A nanobody against the anthranilate 1,2-dioxygenase ferredoxin subunit

The nanobody covers a patch of strands and loops on the anthranilate 1,2-dioxygenase ferredoxin subunit from Bacteroidota, where hydrophobic side chains lie among charged ones, many of them acidic.

Target sequence: MENFEDDDLEWHKVPVKIDESRNYVKALHVAGKKLCLIKEGDVLSVTSSRCPHAGADLTKGWCEEGKLVCPFHRHRFNLESGKGDEPQHNFIRIYPLKKEDGDFYVGIKKSLWNKIFG

Starting nanobody: AVQLQASGGGFVQPGGSLRLSCAASGFTVSIYGMGWFRQAPGKEREFVSAIGPYGHSTYYADSVKGRFTISRDNSKNTVYLQMNSLRAEDTATYYCAAAGGSGGGRPLGYAYWGQGTQVTVSS

Computed backbone of the complex, before any changes:
């Protein structure tokens, strides 16, 4: 695995205060996207919000030991890789995070429009 | 300020073992995937191993697969690299680095780099 540059990403400030006192799965609205914000213990994750199986809202799901669980059919996704448990054969997107100067930022790929017109 | 410090290097014979540690200070490492890299004199820095924030996903360069094992202990804010069956070509300065989450199971980039620890494997 190579060290990757982040020049294809736009870093958007997470627009909410992170509650460090409890675990949760909730919606995160940033950059015109509805994403899924997950806190479990000391780990913070951001994923896509739609379950690939049936389009269910993952922000209504829950987290179990590093897996995001879809509320509809209980599909399970690894929060590190985005890979669904066997035999699901599906994925969710895991968005990069960084902390800078006390704030959290999520990395979102630049659109084709932004690449062309700048 | 964020600090990563690699330690545990040393001089070892071929076939020997070493365990490297990467201790973090000034931040909690739990939102980061962590990685190990190495650089021999006159060569480019190369990827060695990486581990996800939960410790569930691990990755290895082909050259070290089967010989090295990465692990983490978030309660100690520390990442480890167990290096077995060491060879002369493993001689390098080893660095640890922190990366954010990953798309498709790989870190997208490393934001913080530690100071290195020297590993020398010589007959």
């Amino acid at each position: 695995m190579e060290n990757f540059e982040d020049d294809d990403l736009e870093w958007h400030k997470v627009p909410v205060k992170i509650d460090e006192s409890r675990n949760y799965v909730k919606a995160l609205h940033v950059a015109g996207k509805k994403l899924c914000l997950i806190k479990e213990g000391d780990v913070l994750s951001v994923t896509s919000s739609r379950c690939p199986h049936a389009g269910a809202d993952l922000t209504k799901g829950w987290c179990e030991e590093g897996k995001l669980v879809c509320p509809f059919h209980r599909h399970r996704f690894n929060l590190e890789s985005g890979k669904g448990d066997e035999p699901q054969h599906n994925f969710i997107r895991i968005y990069p995070l960084k902390k800078e100067d006390g704030d959290f930022y999520v990395g979102i790929k630049k659109s084709l429009w932004n690449k062309i017109f700048g | 300020a964020v600090q990563l410090q690699a330690s545990g290097g040393g001089f070892v014979q071929p076939g020997g073992s070493l365990r490297l540690s990467c201790a973090a200070s000034g931040f909690t490492v739990s939102i980061y995937g962590m990685g190990w890299f190495r650089q021999a004199p006159g060569k480019e820095r190369e990827f060695v191993s990486a581990i996800g924030p939960y410790g569930h996903s691990t990755y290895y360069a082909d050259s070290v697969k089967g010989r090295f094992t990465i692990s983490r202990d978030n309660s100690k804010n520390t990442v480890y690299l167990q290096m077995n069956s060491l060879r002369a070509e493993d001689t390098a300065t080893y660095y640890c680095a922190a990366a954010g989450g990953s798309g498709g199971g790989r870190p997208l980039g490393y934001a913080y780099w530690g100071q290195g620890t020297q590993v020398t494997v010589s007959s």

Nothing here has been assayed: all structures and effects on binding are a model's predictions. Residues are numbered sequentially along each chain, not by an antibody scheme. Every mutation is in the binder, and each mutant is compared with its parent, the best design so far.

1. Do Y to N at position 54, G to K at position 55 and Y to W at position 112 do anything to binding? Yes, they are predicted to weaken it. In the parent's CDR2, Y54 hydrogen-bonds to target E40, and the backbones of Y54 and G55 bond to target E80. In CDR3, Y112 bonds to the backbone of target K99. The mutant cannot be placed reliably, so its contacts are unknown.

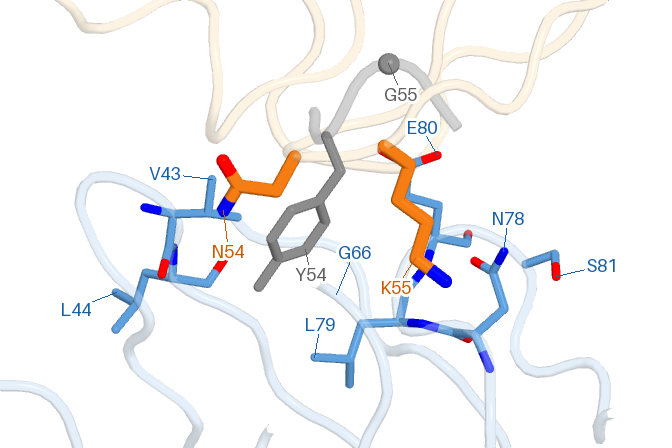
Y to N at position 54 and G to K at position 55, overlaid on the parent's pose near target V43 and E80, with old side chains gray, new ones orange and target residues blue. Dashes in these pictures mark polar contacts in a single prediction; the text goes by what most predictions agree on, which may be fewer bonds.

2. With G to R at position 55, P to V at position 107 and L to Y at position 108, would binding remain the same? No, predicted binding decreases. In the parent's CDR3, L108 rests against target L9 and P96, while P107 grazes target F4. No dependable pose emerges, and the three effects cannot be separated.

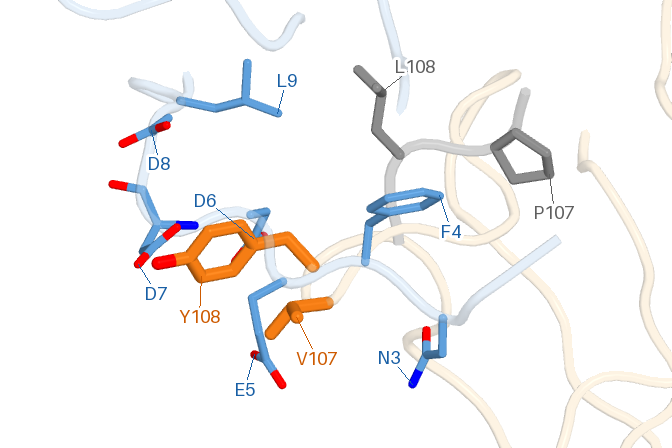
L to Y at position 108 and P to V at position 107, overlaid on the parent's pose near target F4 and L9.

3. Is it true that G to Y at position 52, H to G at position 56 and Y to T at position 110 leave binding unaffected? No, it is expected to drop. The parent's G52 and H56 both adjoin target E80, and its Y110 brushes target N3 and F4. Tyrosine might crowd CDR2, but the mutant's placement is too uncertain to tell.

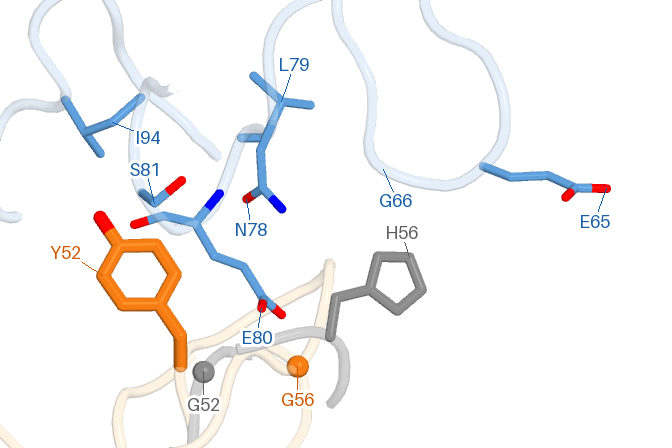
G to Y at position 52 and H to G at position 56, overlaid on the parent's pose near target E80.

4. Do G to A at position 52, G to L at position 105 and Y to F at position 110 affect binding at all? Yes, they weaken it in the model. All three parent residues touch the target only lightly, with G105 near target E80 and S81. These contacts do not explain the loss, and the mutant has no trustworthy pose.

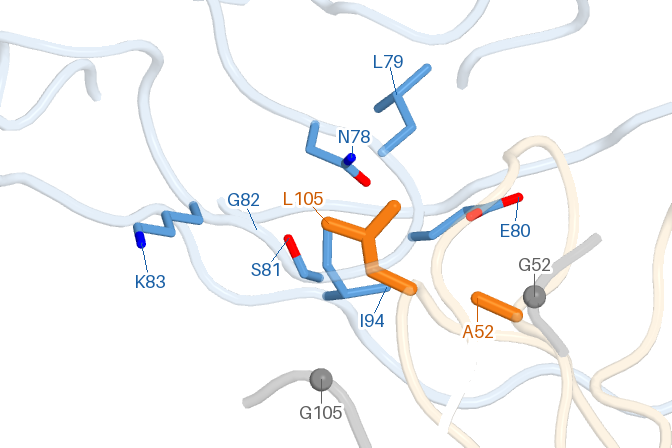
G to L at position 105 and G to A at position 52, overlaid on the parent's pose near target E80 and S81.

5. If G to D at position 55 were the only difference, would binding stay the same? No, computed binding falls, and the pose becomes uncertain. Since the parent's backbone here bonds to target E80, either charge repulsion or the loss of glycine's flexibility could be responsible.

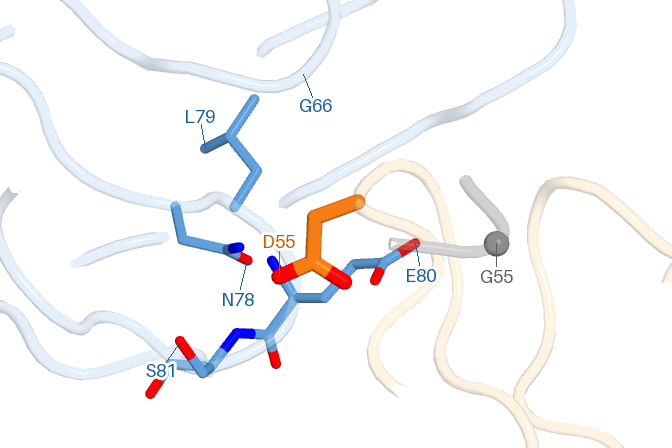
G to D at position 55, overlaid on the parent's pose near target N78 and E80.

6. Is binding unaffected by Y to H at position 54? No, it is predicted to drop. Besides bonding to target E40, the tyrosine nestles against target V43, G66, L79 and E80. The shorter histidine probably cannot do both jobs, though its contacts remain unresolved.

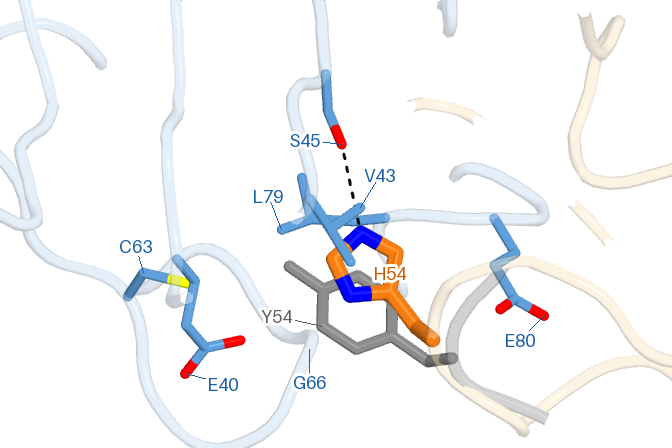
Y to H at position 54, among target E40, V43 and L79.

7. Do P to L at position 53, Y to R at position 54 and G to Q at position 103 change binding? Yes, modelled binding weakens. The parent's P53 lies against target V43 and E80, while its G103 skims target I94. Losing Y54 may be enough to explain this, but no reliable pose shows what happens.

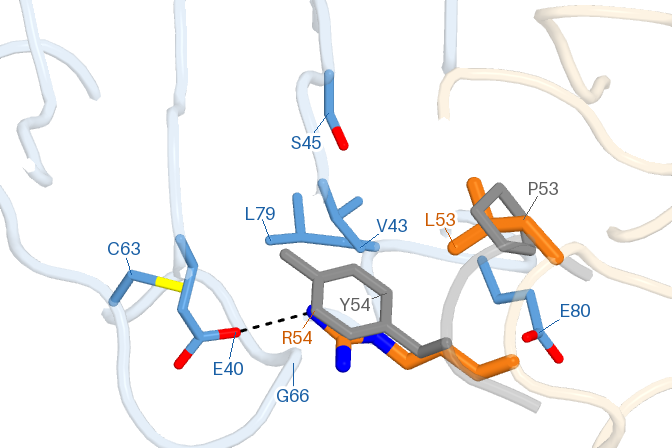
Y to R at position 54 and P to L at position 53, near target E40, V43 and E80.

8. With only G to H at position 55, would binding hold steady? No, it is expected to decrease, and the binder has no clear placement. Histidine is not acidic, so repulsion from target E80 cannot be the general explanation at this position.

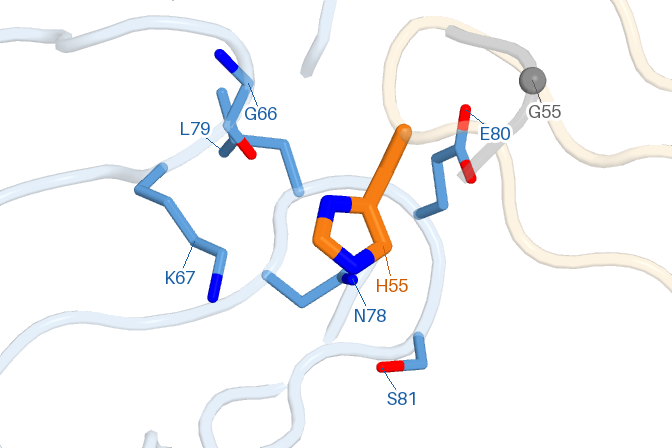
G to H at position 55, overlaid on the parent's pose near target G66 and E80.

9. Is it true that Y to W at position 32, P to R at position 53 and R to M at position 106 make no difference? No, predicted binding drops. In the parent, Y32 of CDR1 just reaches target K99, and R106 leans on target F4. Replacing proline may loosen CDR2, but without a credible pose or single mutants, the cause stays open.

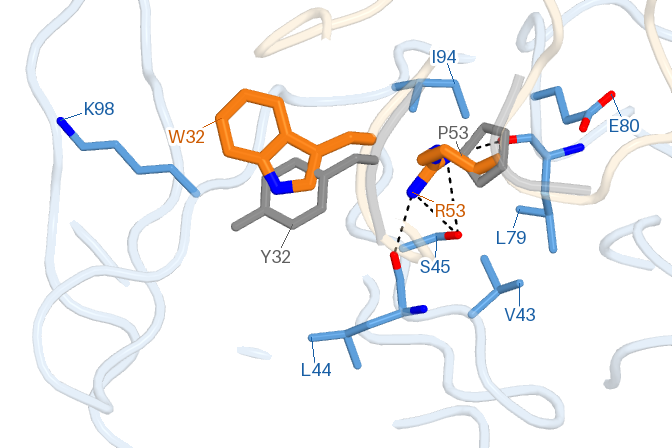
P to R at position 53 and Y to W at position 32, with target V43, E80 and K98.

10. Does Y to N at position 54 do anything by itself? Yes, it weakens computed binding and leaves the pose in doubt. Asparagine, like histidine, can form hydrogen bonds, which suggests that the site between target E40, V43 and L79 also needs tyrosine's reach and broad ring.

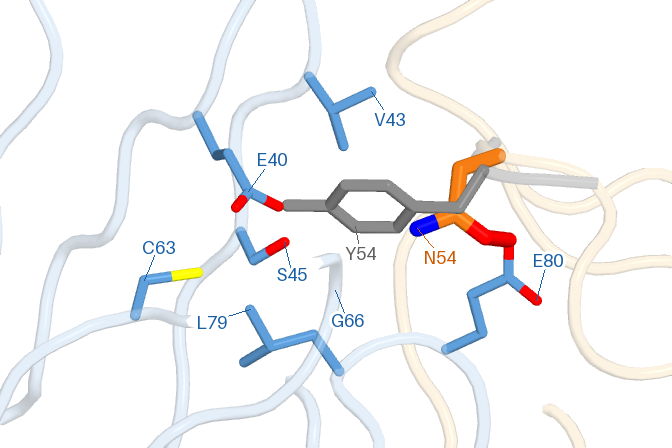
Y to N at position 54, among target E40, V43 and L79.

11. If G to Y at position 55 stood alone, would binding remain the same? No, the model has it decreasing, with no settled pose. Three quite different side chains now fare worse here as single mutations, so the turn facing target E80 probably depends on glycine's small size or backbone freedom.

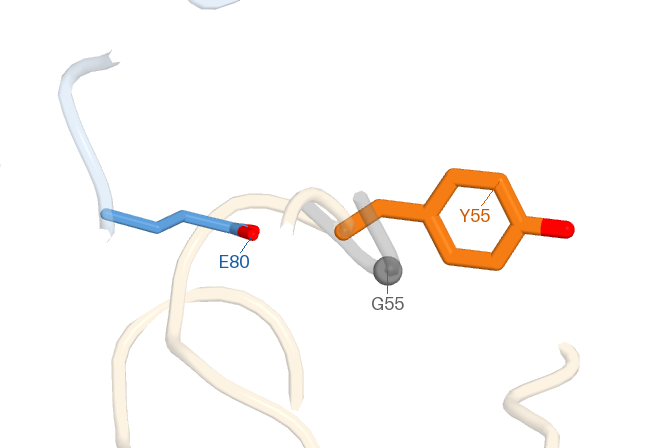
G to Y at position 55, overlaid on the parent's pose beside target E80.

12. Would L to R at position 108 leave binding unaffected? No, predicted binding rises sharply. This CDR3 residue trades hydrophobic contact with target L9 and P96 for salt bridges to target E5 and D7. A long, positive side chain appears to suit the target's acidic N-terminal stretch. This mutant replaces the starting design as the parent.

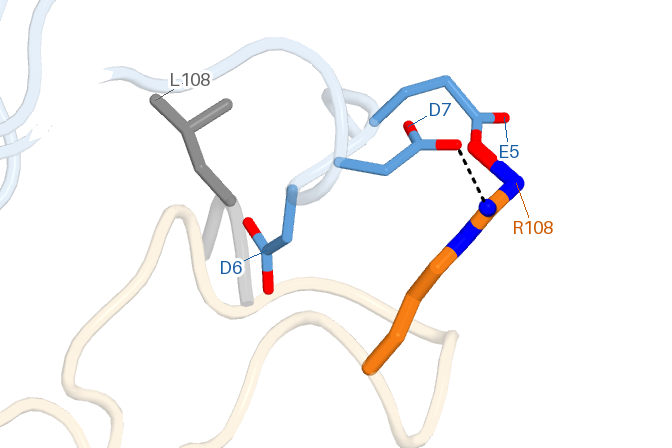
L to R at position 108, with the old binder overlaid on the new pose near target E5, D6 and D7.

13. Do Y to F at position 32, H to G at position 56 and R to L at position 108 matter to binding? Yes, they are predicted to weaken it greatly. In this parent, Y32 lies along target K98 and bonds to the backbone of target K99, while H56 bonds through its own backbone to target E80. The mutant cannot be positioned with confidence. Giving up the arginine's salt bridges is a likely cause, though the other mutations may contribute.

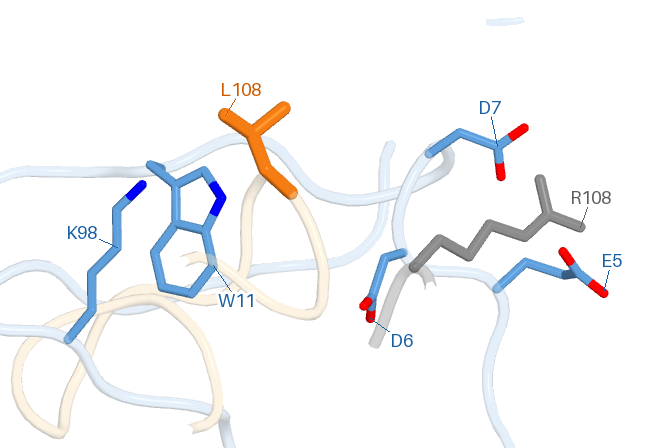
R to L at position 108, overlaid on the parent's pose near target E5 and D7.

14. With G to T at position 100, Y to I at position 110 and A to R at position 111, would binding stay the same? No, modelled binding increases greatly. These CDR3 positions have little or no target contact in the parent. Now binder T100 fits against target W11 and L97, pairing backbones with the latter. Binder I110 and G109 form backbone hydrogen bonds with target F4, which also meets the side chains of binder I110 and F37. Binder R111 forms a salt bridge with target E100, bonds to the backbone of target K99 and lies against target K98 despite their like charges. Elsewhere, binder P53 gains contact with target V43, and binder Y112 loses a hydrogen bond to target E100. No single mutation can take the credit, and all three carry forward.

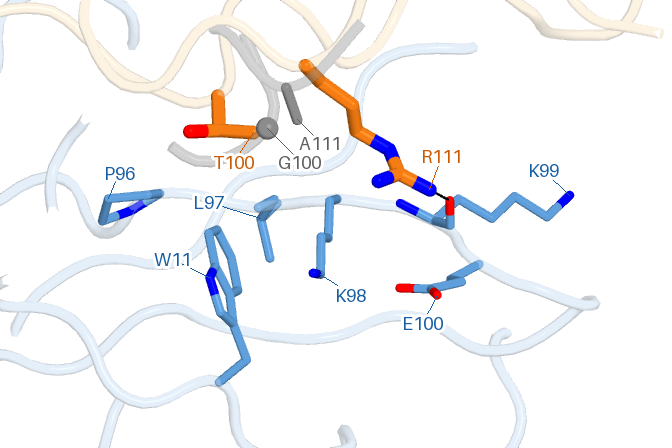
G to T at position 100 and A to R at position 111, near target W11, L97, K98 and E100.

15. Is binding indifferent to S to I at position 102? No, it is expected to rise. This CDR3 serine only grazes target E80, and isoleucine makes no lasting target contact, so the contacts do not explain the gain. The mutation is kept.

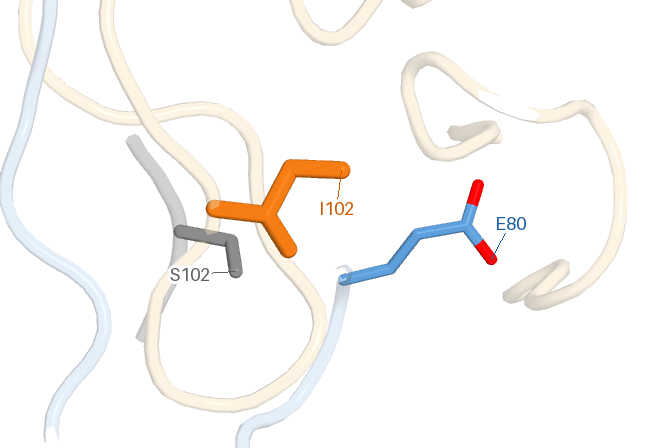
S to I at position 102, shown with target E80.

The best design ranks far above the start in predicted binding and carries T100, I102, R108, I110 and R111, all in CDR3.

Final nanobody: AVQLQASGGGFVQPGGSLRLSCAASGFTVSIYGMGWFRQAPGKEREFVSAIGPYGHSTYYADSVKGRFTISRDNSKNTVYLQMNSLRAEDTATYYCAAATGIGGGRPRGIRYWGQGTQVTVSS

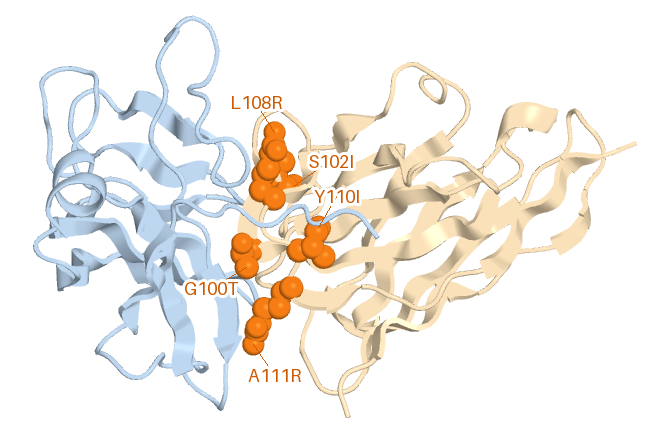
The final complex, with the target pale blue, the binder pale orange and side chains that differ from the start as orange spheres.

The predictions favor a binder that keeps CDR2 fitted around target E80, with proline at position 53, tyrosine at 54 reaching target E40, glycine at 55, and hydrogen bonds from H56 and S57. In CDR1, I31 and Y32 supply packing around target K98. In CDR3, the predictions favor arginine at 108 for the acidic N-terminal stretch and isoleucine over serine at 102. They also favor, as a set, a compact threonine at 100 beside target W11 and L97, a hydrophobic isoleucine at 110 on target F4, and arginine at 111 facing target E100. They argue against smaller polar residues at binder position 54, adding a side chain at 55, and returning to leucine at 108.